# Reading an Antibody Interface on a CdiI Immunity Protein

## The target and its site

The target is a CdiI immunity protein domain-containing protein. CdiI proteins protect bacteria from the toxins of contact-dependent growth inhibition systems.

Target sequence: MTVPTYSVADRFASWERLICRLEPGWDGDDFYPISAYDNDLDSRDALDQVMRALPEEANEGPLGQLLARLDTRFRAATVPDPELSLRPWVRPTTERPEEELGEWWKRKPVRVPWPE

The binder is an antibody Fv, a heavy and a light variable domain. Its residues carry the prefix H: or L:, and residues without a prefix belong to the target. Numbering is sequential along each chain.

Starting binder sequence: VH: QVQLPESGPRLVKPSETLSLTCSVSGESVTKRGAFWTWIRQHPGKGLEWIGNIFSDGLTYYSPSLKTRLTISIDTSKNQFYLRLNSATAADTAVYYCARATVGLFDIFTITILMEVWGQGTTVTVSS VL: DIVMTQSPLSLPVTPGEPASISCRSSQSLVNSEGHSYLDWYLQKPGQSPQLLIYLASNRASGVPDRFSGSGSGTYFTLKISRVEAEDVGVYYCMQNLEYPFTFGQGTKVEIK

The two are predicted to dock like this:
């Protein structure tokens, strides 16, 4: 999947909606399997690729600021997962060494949004 | 004032490797906000995108060429390269390198603009 | 792969008159924000291609306002309101919505 010729807005919306699902106030009742969680983390990878392709100034611009705010909320709704305990169900589409993975792959929700 | 001269052998024998260099001047190949592209133009025909490489080494290749194609970058020489194995007469073309500018048109729409092109170099694959 | 089809392939023009070139894509080029990922290039004789129009309708820096692009989705038009001698060359549409990026066959504009 490519930098960056399709909807940044859709991937941003997916990331925001995932974060809302993880937070205590979520009142939705739609079906949300673990594969949807995996897909939502892939959306954050895509946003990371977009930010890497843009000029560095974009980190401090409106898109970068919005991402930083969302990432802060994600961190607050998750805990570190150094054992990668959600594998094999949750893994990036493109495998990379662990040190190159975005932090979202190395954390797990405090409150899981999917059925067992 | 970015300039992108292409260089390399103009004649390549069939089955040998077609190798080209794009020398970048006027900015670093490591600068974010750009990626580096190869495009070719067959005799009497139109343009064909070959592939591109980002400053961090990520590559994307045309599916039709992928099995024979390598694009690489050398940050110390400020160059990027095209290597196409097992050349055939079908690879005869003018080869261009280009700089693609990556930007935001608005907060959520990415643009890719191939604004700077090299002058082109003709490669003939012939016995 | 997205196929780009241009019409006409050859366009003889008289200086001072308008010209119009069309481009059709095999799939919609619209993203979720409503922007079409369609660019136009001009390759003048003996030169490298140069960008004219991006996102269907936006002129690149330094491009005269006699050039305009329009269209959305799968059908696009490049217009030159009054052709000048320096406008001769081959015009290409290109999509950059998804890899592989693909060009139309080109439209050769020449003085008749």
């Amino acid at each position: 999947m490519t930098v960056p010729t399709y909807s940044v807005a859709d991937r941003f919306a997916s990331w925001e909606r995932l974060i809302c699902r993880l937070e205590p106030g979520w009142d939705g009742d739609d079906f949300y399997p673990i594969s949807a969680y995996d897909n939502d983390l892939d959306s954050r990878d895509a946003l990371d690729q977009v930010m890497r392709a843009l000029p560095e100034e974009a980190n401090e611009g409106p898109l970068g600021q919005l991402l930083a705010r969302l990432d802060t909320r994600f961190r607050a709704a998750t805990v570190p997962d150094p054992e990668l305990s959600l594998r094999p169900w949750v893994r990036p589409t493109t495998e990379r060494p662990e040190e190159e993975l975005g932090e979202w792959w190395k954390r797990k929700p405090v409150r899981v949004p999917w059925p067992e | 004032q970015v300039q992108l001269p292409e260089s390399g052998p103009r004649l390549v024998k069939p089955s040998e490797t077609l190798s080209l260099t794009c020398s970048v001047s006027g900015e670093s190949v490591t600068k974010r906000g750009a990626f580096w592209t190869w495009i070719r133009q067959h005799p009497g025909k139109g343009l064909e995108w070959i592939g591109n490489i980002f400053s961090d080494g990520l590559t994307y290749y045309s599916p039709s060429l992928k099995t024979r194609l390598t694009i690489s970058i050398d940050t110390s020489k400020n160059q990027f390269y095209l290597r196409l194995n097992s050349a055939t007469a079908a690879d005869t073309a003018v080869y261009y390198c280009a700089r693609a500018t990556v930007g935001l048109f608005d907060i959520f729409t990415i643009t890719i603009l191939m604004e700077v092109w090299g002058q082109g170099t003709t490669v003939t694959v012939s016995s | 792969d997205i196929v780009m089809t241009q019409s006409p392939l050859s366009l003889p023009v008289t200086p001072g008159e308008p010209a119009s070139i069309s481009c059709r894509s095999s799939q919609s080029l619209v993203n979720s924000e409503g922007h079409s990922y369609l660019d136009w290039y001009l390759q003048k004789p003996g030169q490298s291609p140069q960008l004219l129009i991006y996102l269907a309708s936006n002129r690149a820096s330094g491009v005269p306002d006699r050039f305009s692009g329009s269209g959305s989705g799968t059908y696009f038009t490049l217009k030159i309101s009054r052709v000048e001698a320096e406008d001769v060359g081959v015009y290409y549409c290109m999509q950059n919505l998804e890899y592989p990026f693909t060009f139309g066959q080109g439209t050769k504009v020449e003085i008749k």

The site has two parts. One is the N-terminal stretch, from the loop M1 to Y6 into a helix carrying V8, A9 and F12. The other runs from Q49 to L66, where helical residues such as R52, A53, E56, L63 and L66 flank a loop containing L54 and P55. Much of this surface is greasy, but R52 and E56 bring charge, and the loops expose backbone that can hydrogen-bond.

In the starting model, CDR-H3 supplies most of the hydrophobic contact, with H:F108 against V8, A9, F12 and L63. CDR-H1 sits by R52, A53 and E56, while CDR-H2 and the light chain cover the N-terminal loop.

Structures and outcomes alike are computed here; nothing is measured. Each candidate modifies the best design so far, called the template, and is compared with it.

## CDR-L3 at the N-terminal loop

The first candidate carries the change L:Y99->M, in CDR-L3. The modelled interaction is essentially unchanged, and the template stays as it is. L:Y99 rests against T2, and L:M99 does the same. The aromatic ring is probably not essential here, since another sizeable, largely hydrophobic side chain keeps the contact. Elsewhere, H:V102 now reaches L54, and the side chain of L:Y37 hydrogen-bonds to the backbone of T5.

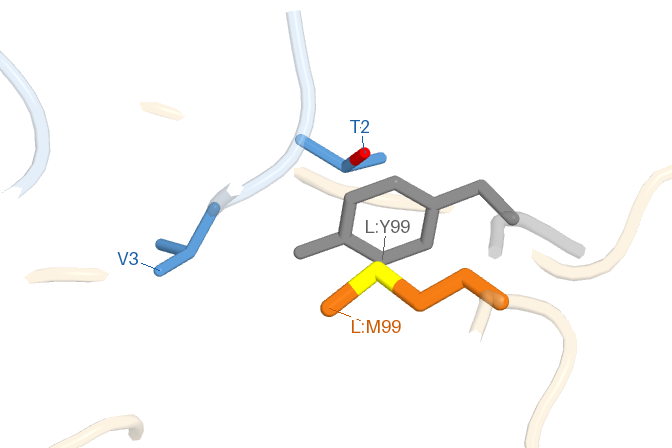
Close-up of L:Y99->M near T2 and V3, with the old side chain in gray, the new one in orange and the target's residues in blue. In every panel, a dashed line is a polar contact in that particular model; the discussion ignores those that don't recur across predictions.

## CDR-H1 beside R52 and E56

The next candidate carries H:R32->N, in CDR-H1. The modelled interaction gets much weaker, so arginine stays in the template. H:R32 lies along R52 and E56, and its positive charge suits the negative E56. Asparagine is shorter and uncharged, which probably costs much of that contact. The model cannot place H:N32 reliably, so its own contacts cannot be read.

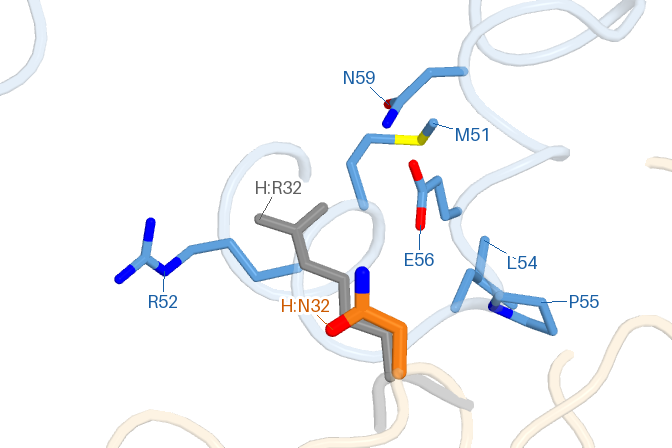
Close-up of H:R32->N, with M51, R52, L54, P55, E56 and N59 of the target.

At the same position, another candidate carries H:R32->T. It too is computed to be unfavorable, though less severely, and the template is kept. H:T32 touches P55 and E56, and its side chain hydrogen-bonds to the backbone of E56. The contact with R52 is gone, however, and so is the backbone-to-backbone hydrogen bond between H:G33 and A53. H:V102 gains L54 and L:L97 gains Y6, without making up the difference. As with asparagine, the likely cost is arginine's length and charge.

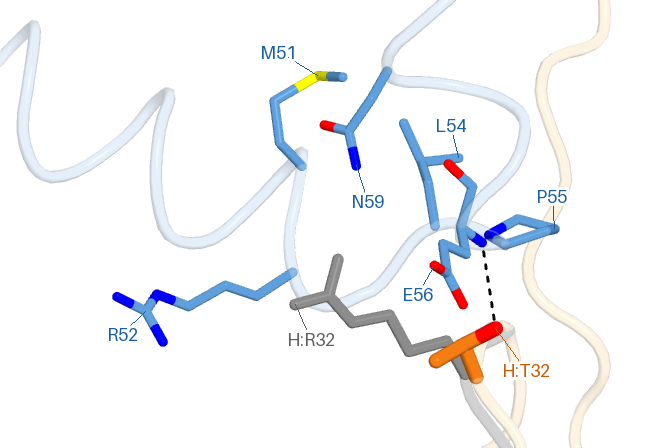
Close-up of H:R32->T, with M51, R52, L54, P55, E56 and N59 of the target.

## CDR-H3 and its neighbors

The next candidate carries H:G103->S, in CDR-H3. The modelled interaction gets stronger, and H:S103 enters the template. The local contacts say little about why: glycine only grazes L54, and so does serine. The one gain listed is at a distance, where H:Y60 in CDR-H2 now also touches P4.

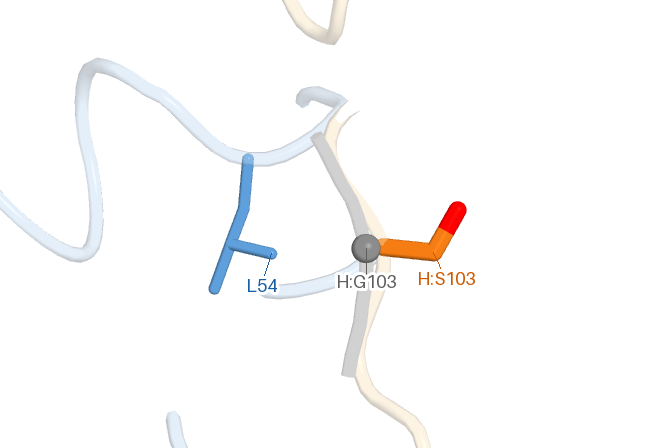
Close-up of H:G103->S, with L54 of the target.

A double candidate follows, with H:Y60->R in CDR-H2 and H:F108->R in CDR-H3. Together they are computed to be strongly unfavorable, and neither is kept. In the template, H:Y60 covers M1 and P4, while H:F108 sits among V8, A9, F12, L63 and L66. Neither arginine has a reliable predicted position. A charged side chain is a poor match for the greasy surroundings of H:F108, which may explain part of the loss, but the pair does not show how much each change contributes.

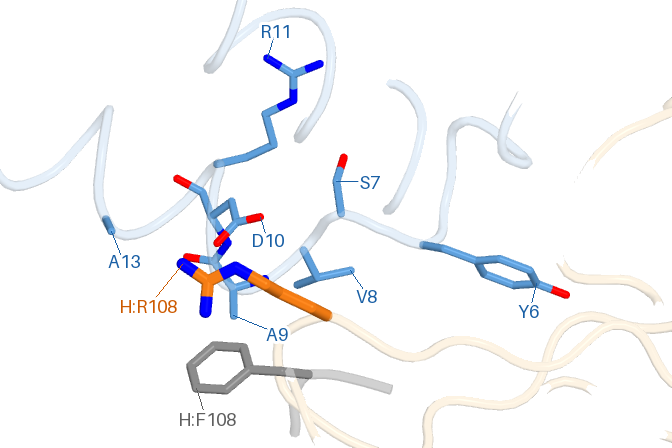
Close-up of H:F108->R, laid onto the earlier design's pose, with Y6, S7, V8, A9, D10, R11 and A13 of the target.

Another pair joins H:R32->V in CDR-H1 to H:F108->W in CDR-H3. The modelled interaction again gets much weaker, and both changes are dropped. The template has H:R32 against R52 and E56, and H:F108 in its hydrophobic surroundings. Valine gives up arginine's charge and reach, as asparagine and threonine do. Tryptophan stays aromatic but is bulkier than phenylalanine. Neither new residue is placed reliably, and the two effects cannot be separated.

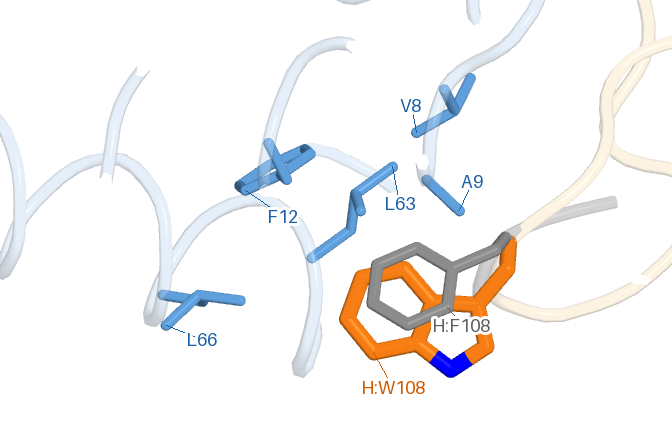
Close-up of H:F108->W in the candidate that also carries H:R32->V, with V8, A9, F12, L63 and L66 of the target.

## CDR-H2 and CDR-L3 around M1 to Y6

The next pair is H:Y60->N in CDR-H2 and L:L97->Y in CDR-L3. The modelled interaction gets stronger, and both changes join H:S103 in the template. On the heavy chain, the packing of H:Y60 on M1 and P4 shrinks to a light touch of H:N60 on M1 and T2. On the light chain, the backbone of residue 97 exchanges a hydrogen bond with the backbone of V3 for one to T5, and the new tyrosine lies against Y6.

The surroundings shift too. H:F54 gains R52, H:L58 gains M1 and L:N31 gains Y6, while H:I110 and H:I112 leave Y6 and the backbone of L:N96 loses its hydrogen bond to that residue. The larger, aromatic L:Y97 plausibly helps through its contact with Y6, but no candidate tests either change alone.

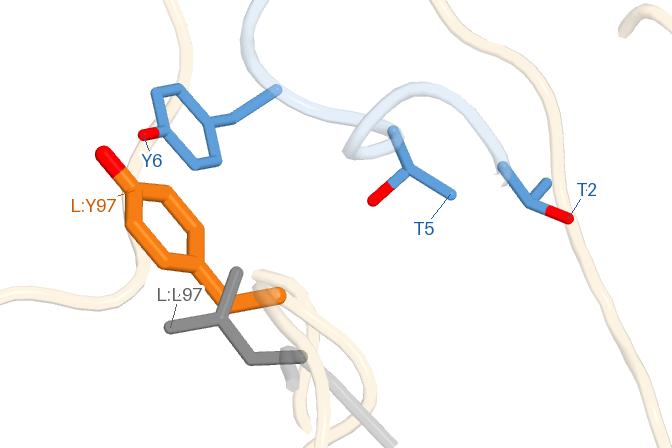
Close-up of L:L97->Y, with T2, T5 and Y6 of the target.

## CDR-H1 and CDR-H3 together

This pair combines H:G33->K in CDR-H1 with H:F108->W in CDR-H3. It is computed to be strongly unfavorable, and the template is unchanged. H:G33 has no side chain and meets the target through a backbone-to-backbone hydrogen bond with A53; H:F108 packs on V8, A9, F12 and L63. Lysine adds both length and charge beside A53, which may be hard to accommodate. Neither new side chain is modelled with confidence, and the loss cannot be assigned to one of them.

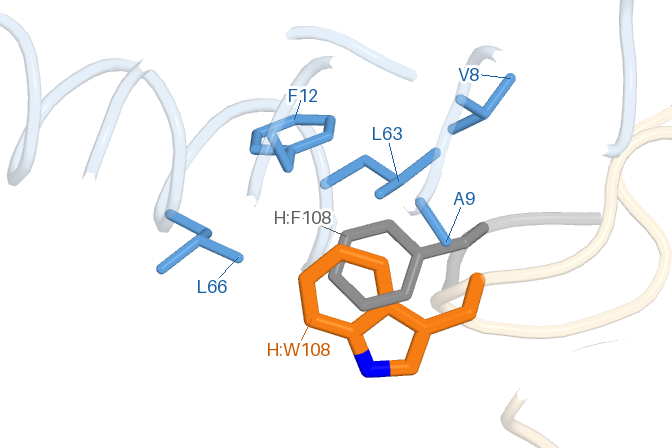
Close-up of H:F108->W in the candidate that also carries H:G33->K, with V8, A9, F12, L63 and L66 of the target.

## Positions at and behind the contact surface

In CDR-L1, a candidate carries L:S36->N. The modelled interaction stays about the same, and serine remains in the template. Neither residue makes a lasting contact with the target. Exchanging one small polar side chain for another, away from the interface, plausibly matters little.

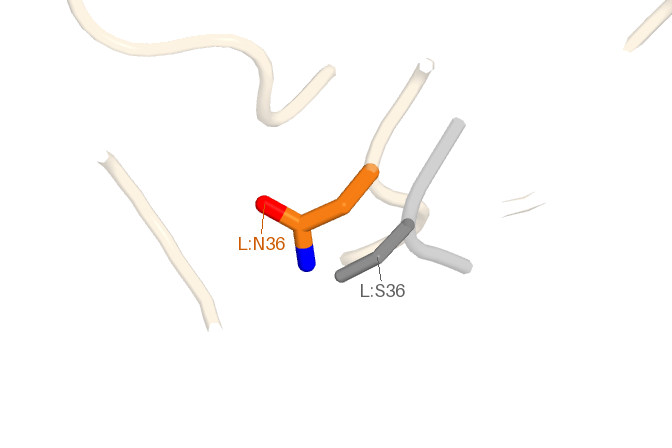
Close-up of L:S36->N, where no target residue is close enough to be drawn.

In CDR-H3, the next change is H:T111->V. The modelled interaction gets much weaker, and threonine is retained. This residue does not hold onto the target either before or after the change. The only contact reported lost is that of H:V102 with L54, which seems too little to explain so large a drop. The cause stays open.

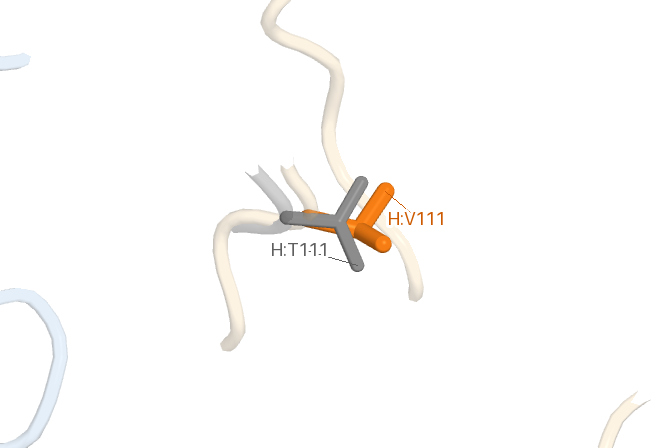
Close-up of H:T111->V, where no target residue is close enough to be drawn.

Back in CDR-H1, a candidate carries H:G33->Y on its own. It is computed to be strongly unfavorable, so glycine stays. The tyrosine does find partners, L54 and P55, and H:R32 forms a salt bridge with E56. In exchange, the backbone hydrogen bond to A53 disappears, along with the contacts of H:L58 with M1 and H:V102 with L54. A bulky side chain where glycine has none probably disturbs the close approach to A53.

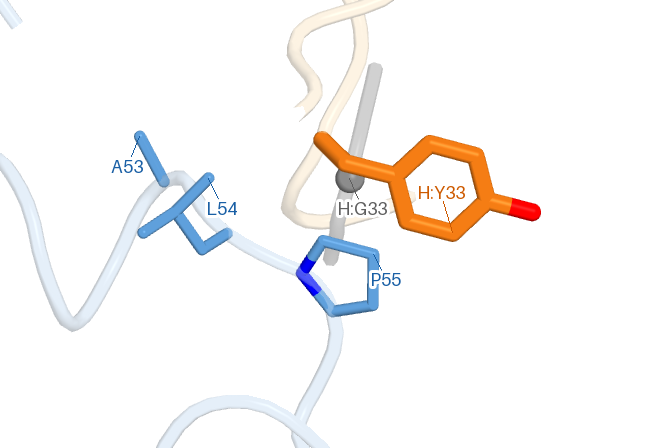
Close-up of H:G33->Y, with A53, L54 and P55 of the target.

In CDR-L3, the change is L:E98->P. The modelled interaction gets weaker, and the glutamate is kept. Neither residue has a steady target contact, and no other contact is reported to change, so the contacts offer no explanation.

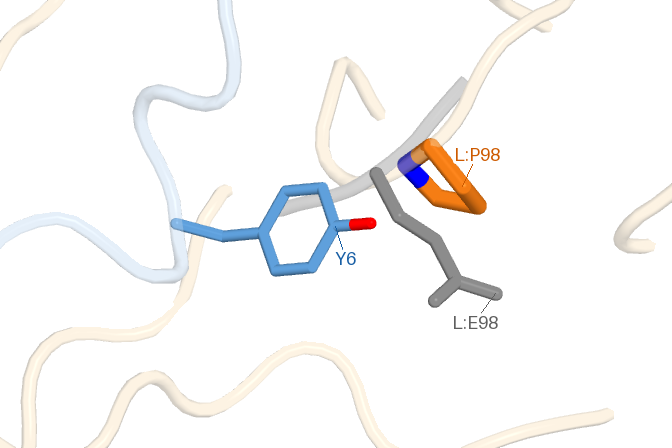
Close-up of L:E98->P, with Y6 of the target.

The next candidate carries H:F108->V in CDR-H3, this time alone. The modelled interaction gets weaker, and phenylalanine stays in the template. Valine still touches A9 and F12 but no longer reaches V8 or L63. It is hydrophobic, so the likely shortfall is size. H:R32 gains a salt bridge with E56 and H:F54 gains M1, yet H:F54 leaves R52 and H:L58 leaves M1.

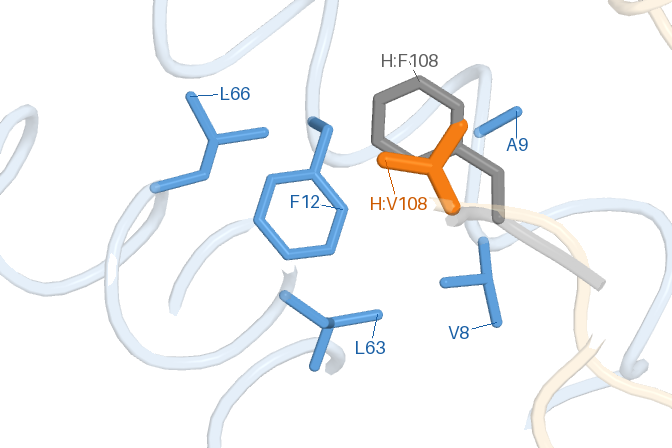
Close-up of H:F108->V, with V8, A9, F12, L63 and L66 of the target.

In CDR-H1, a candidate carries H:F35->A. The modelled interaction gets stronger, and H:A35 enters the template beside H:S103, H:N60 and L:Y97. Residue 35 has no steady target contact in either form, so any benefit must be indirect. Nearby, H:R32 adds P55, H:F54 trades R52 for M1, and H:L58 trades M1 for Q49. These shifts accompany the gain but do not prove its cause.

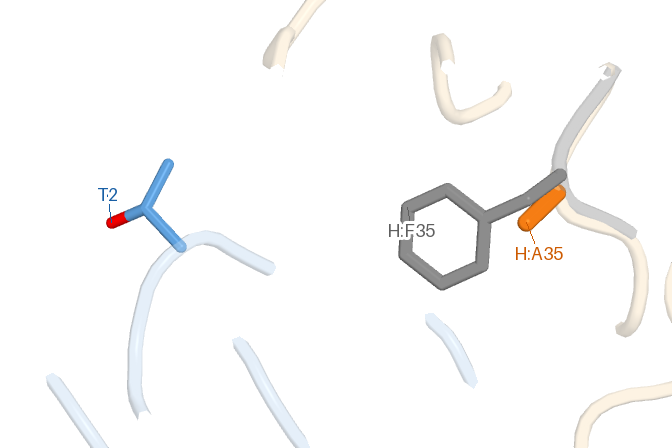
Close-up of H:F35->A, with T2 of the target.

## The light-chain edge and the H3 center

A light-chain pair comes next: L:N31->S in CDR-L1 and L:Y99->K in CDR-L3. The modelled interaction gets much weaker, and neither change is kept. L:N31 lies against Y6 and L:Y99 against T2; serine and lysine hold neither contact. On the heavy chain, H:F54 loses M1, H:L58 loses T2, and the side chain of H:N60 loses its hydrogen bond to the backbone of M1. New contacts from H:F108 to L66, H:I110 to V50 and L:S32 to D10 do not compensate. Lysine's charge may suit the spot by T2 less well than tyrosine or methionine, but the pair leaves the blame shared.

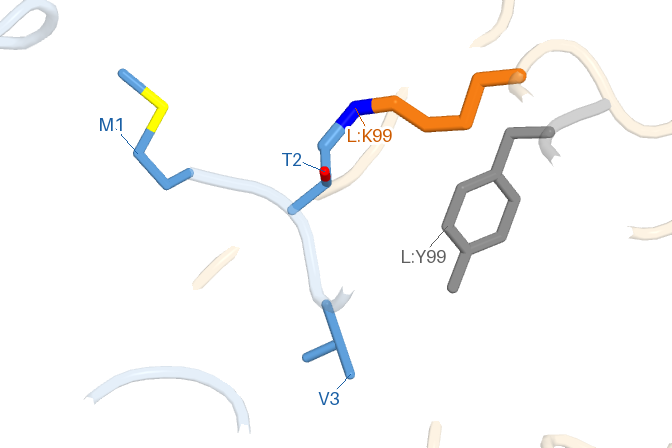
Close-up of L:Y99->K in the candidate that also carries L:N31->S, with M1, T2 and V3 of the target.

The closing candidate carries H:F108->L in CDR-H3. The modelled interaction is about equal to the template's, and phenylalanine is retained. Leucine keeps A9 and F12 but gives up V8 and L63, and H:I107 loses L66. Meanwhile L:S32 hydrogen-bonds to D10, L:Y97 pairs its backbone with that of Y6, and L:E98 touches Y6. Leucine is larger than valine and still hydrophobic, which may be why it holds up better.

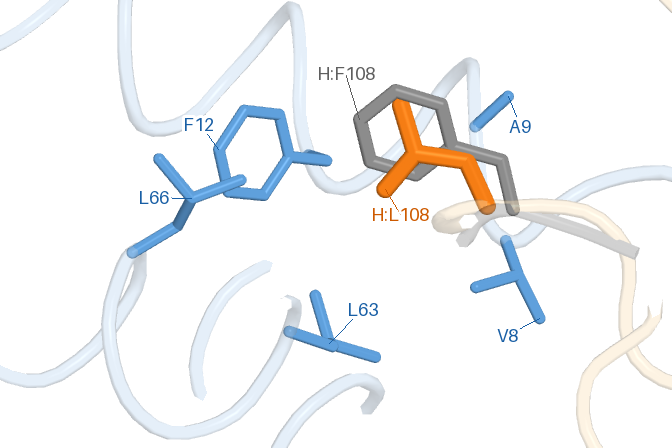
Close-up of H:F108->L, with V8, A9, F12, L63 and L66 of the target.

## The final interface

The best design combines H:F35->A, H:Y60->N, H:G103->S and L:L97->Y. Its modelled interaction is much stronger than that of the starting binder, and the interface is predicted with confidence.

Final binder sequence: VH: QVQLPESGPRLVKPSETLSLTCSVSGESVTKRGAAWTWIRQHPGKGLEWIGNIFSDGLTNYSPSLKTRLTISIDTSKNQFYLRLNSATAADTAVYYCARATVSLFDIFTITILMEVWGQGTTVTVSS VL: DIVMTQSPLSLPVTPGEPASISCRSSQSLVNSEGHSYLDWYLQKPGQSPQLLIYLASNRASGVPDRFSGSGSGTYFTLKISRVEAEDVGVYYCMQNYEYPFTFGQGTKVEIK

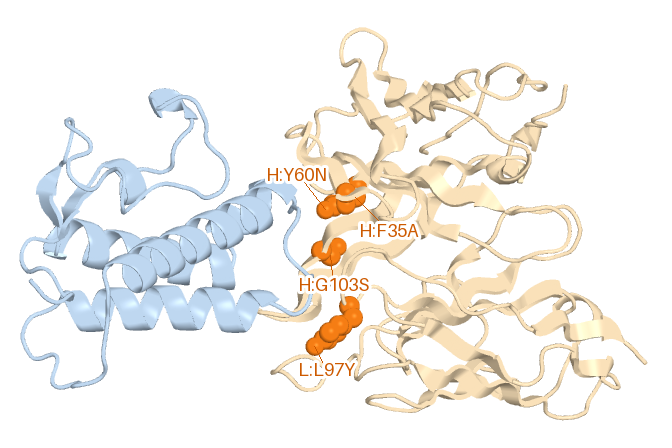
The whole final complex, with the target in pale blue, the binder in pale orange and the side chains that differ from the start as orange spheres.

## What this target wants from a binder

The predictions favor a hydrophobic CDR-H3 at the center. H:F108 fills the area around V8, A9, F12 and L63, and H:L104, H:I107 and H:I110 extend the greasy contact. At position 108, phenylalanine and leucine are predicted to serve about equally, while valine appears too small. Arginine and tryptophan do badly there, but only in pairs, so their individual cost is uncertain.

CDR-H1 favors a long, positive side chain at H:32. In the final model, H:R32 lies along R52, P55 and E56, and its side chain hydrogen-bonds to the backbone of M51, R52 and L54. Asparagine and threonine are each predicted to be weaker, and valine fails in a pair. Next to it, H:33 is best left as glycine, close to A53: tyrosine alone is strongly unfavorable, and lysine is so in combination.

The N-terminal loop favors a mix of polar and aromatic contacts. H:N60 hydrogen-bonds through its side chain to the backbone of M1, and L:Y97 packs on Y6 while its backbone bonds to T5. These two arrived together, so their separate value is unknown. At L:99, tyrosine or methionine suits T2; lysine there is doubtful, having been tried only alongside L:N31->S.

Finally, residues without target contacts still deserve care. The predictions favor alanine at H:35, threonine over valine at H:111 and glutamate over proline at L:98, while L:36 tolerates serine or asparagine. Contacts alone do not explain these preferences, so such positions are better tested than assumed to be free.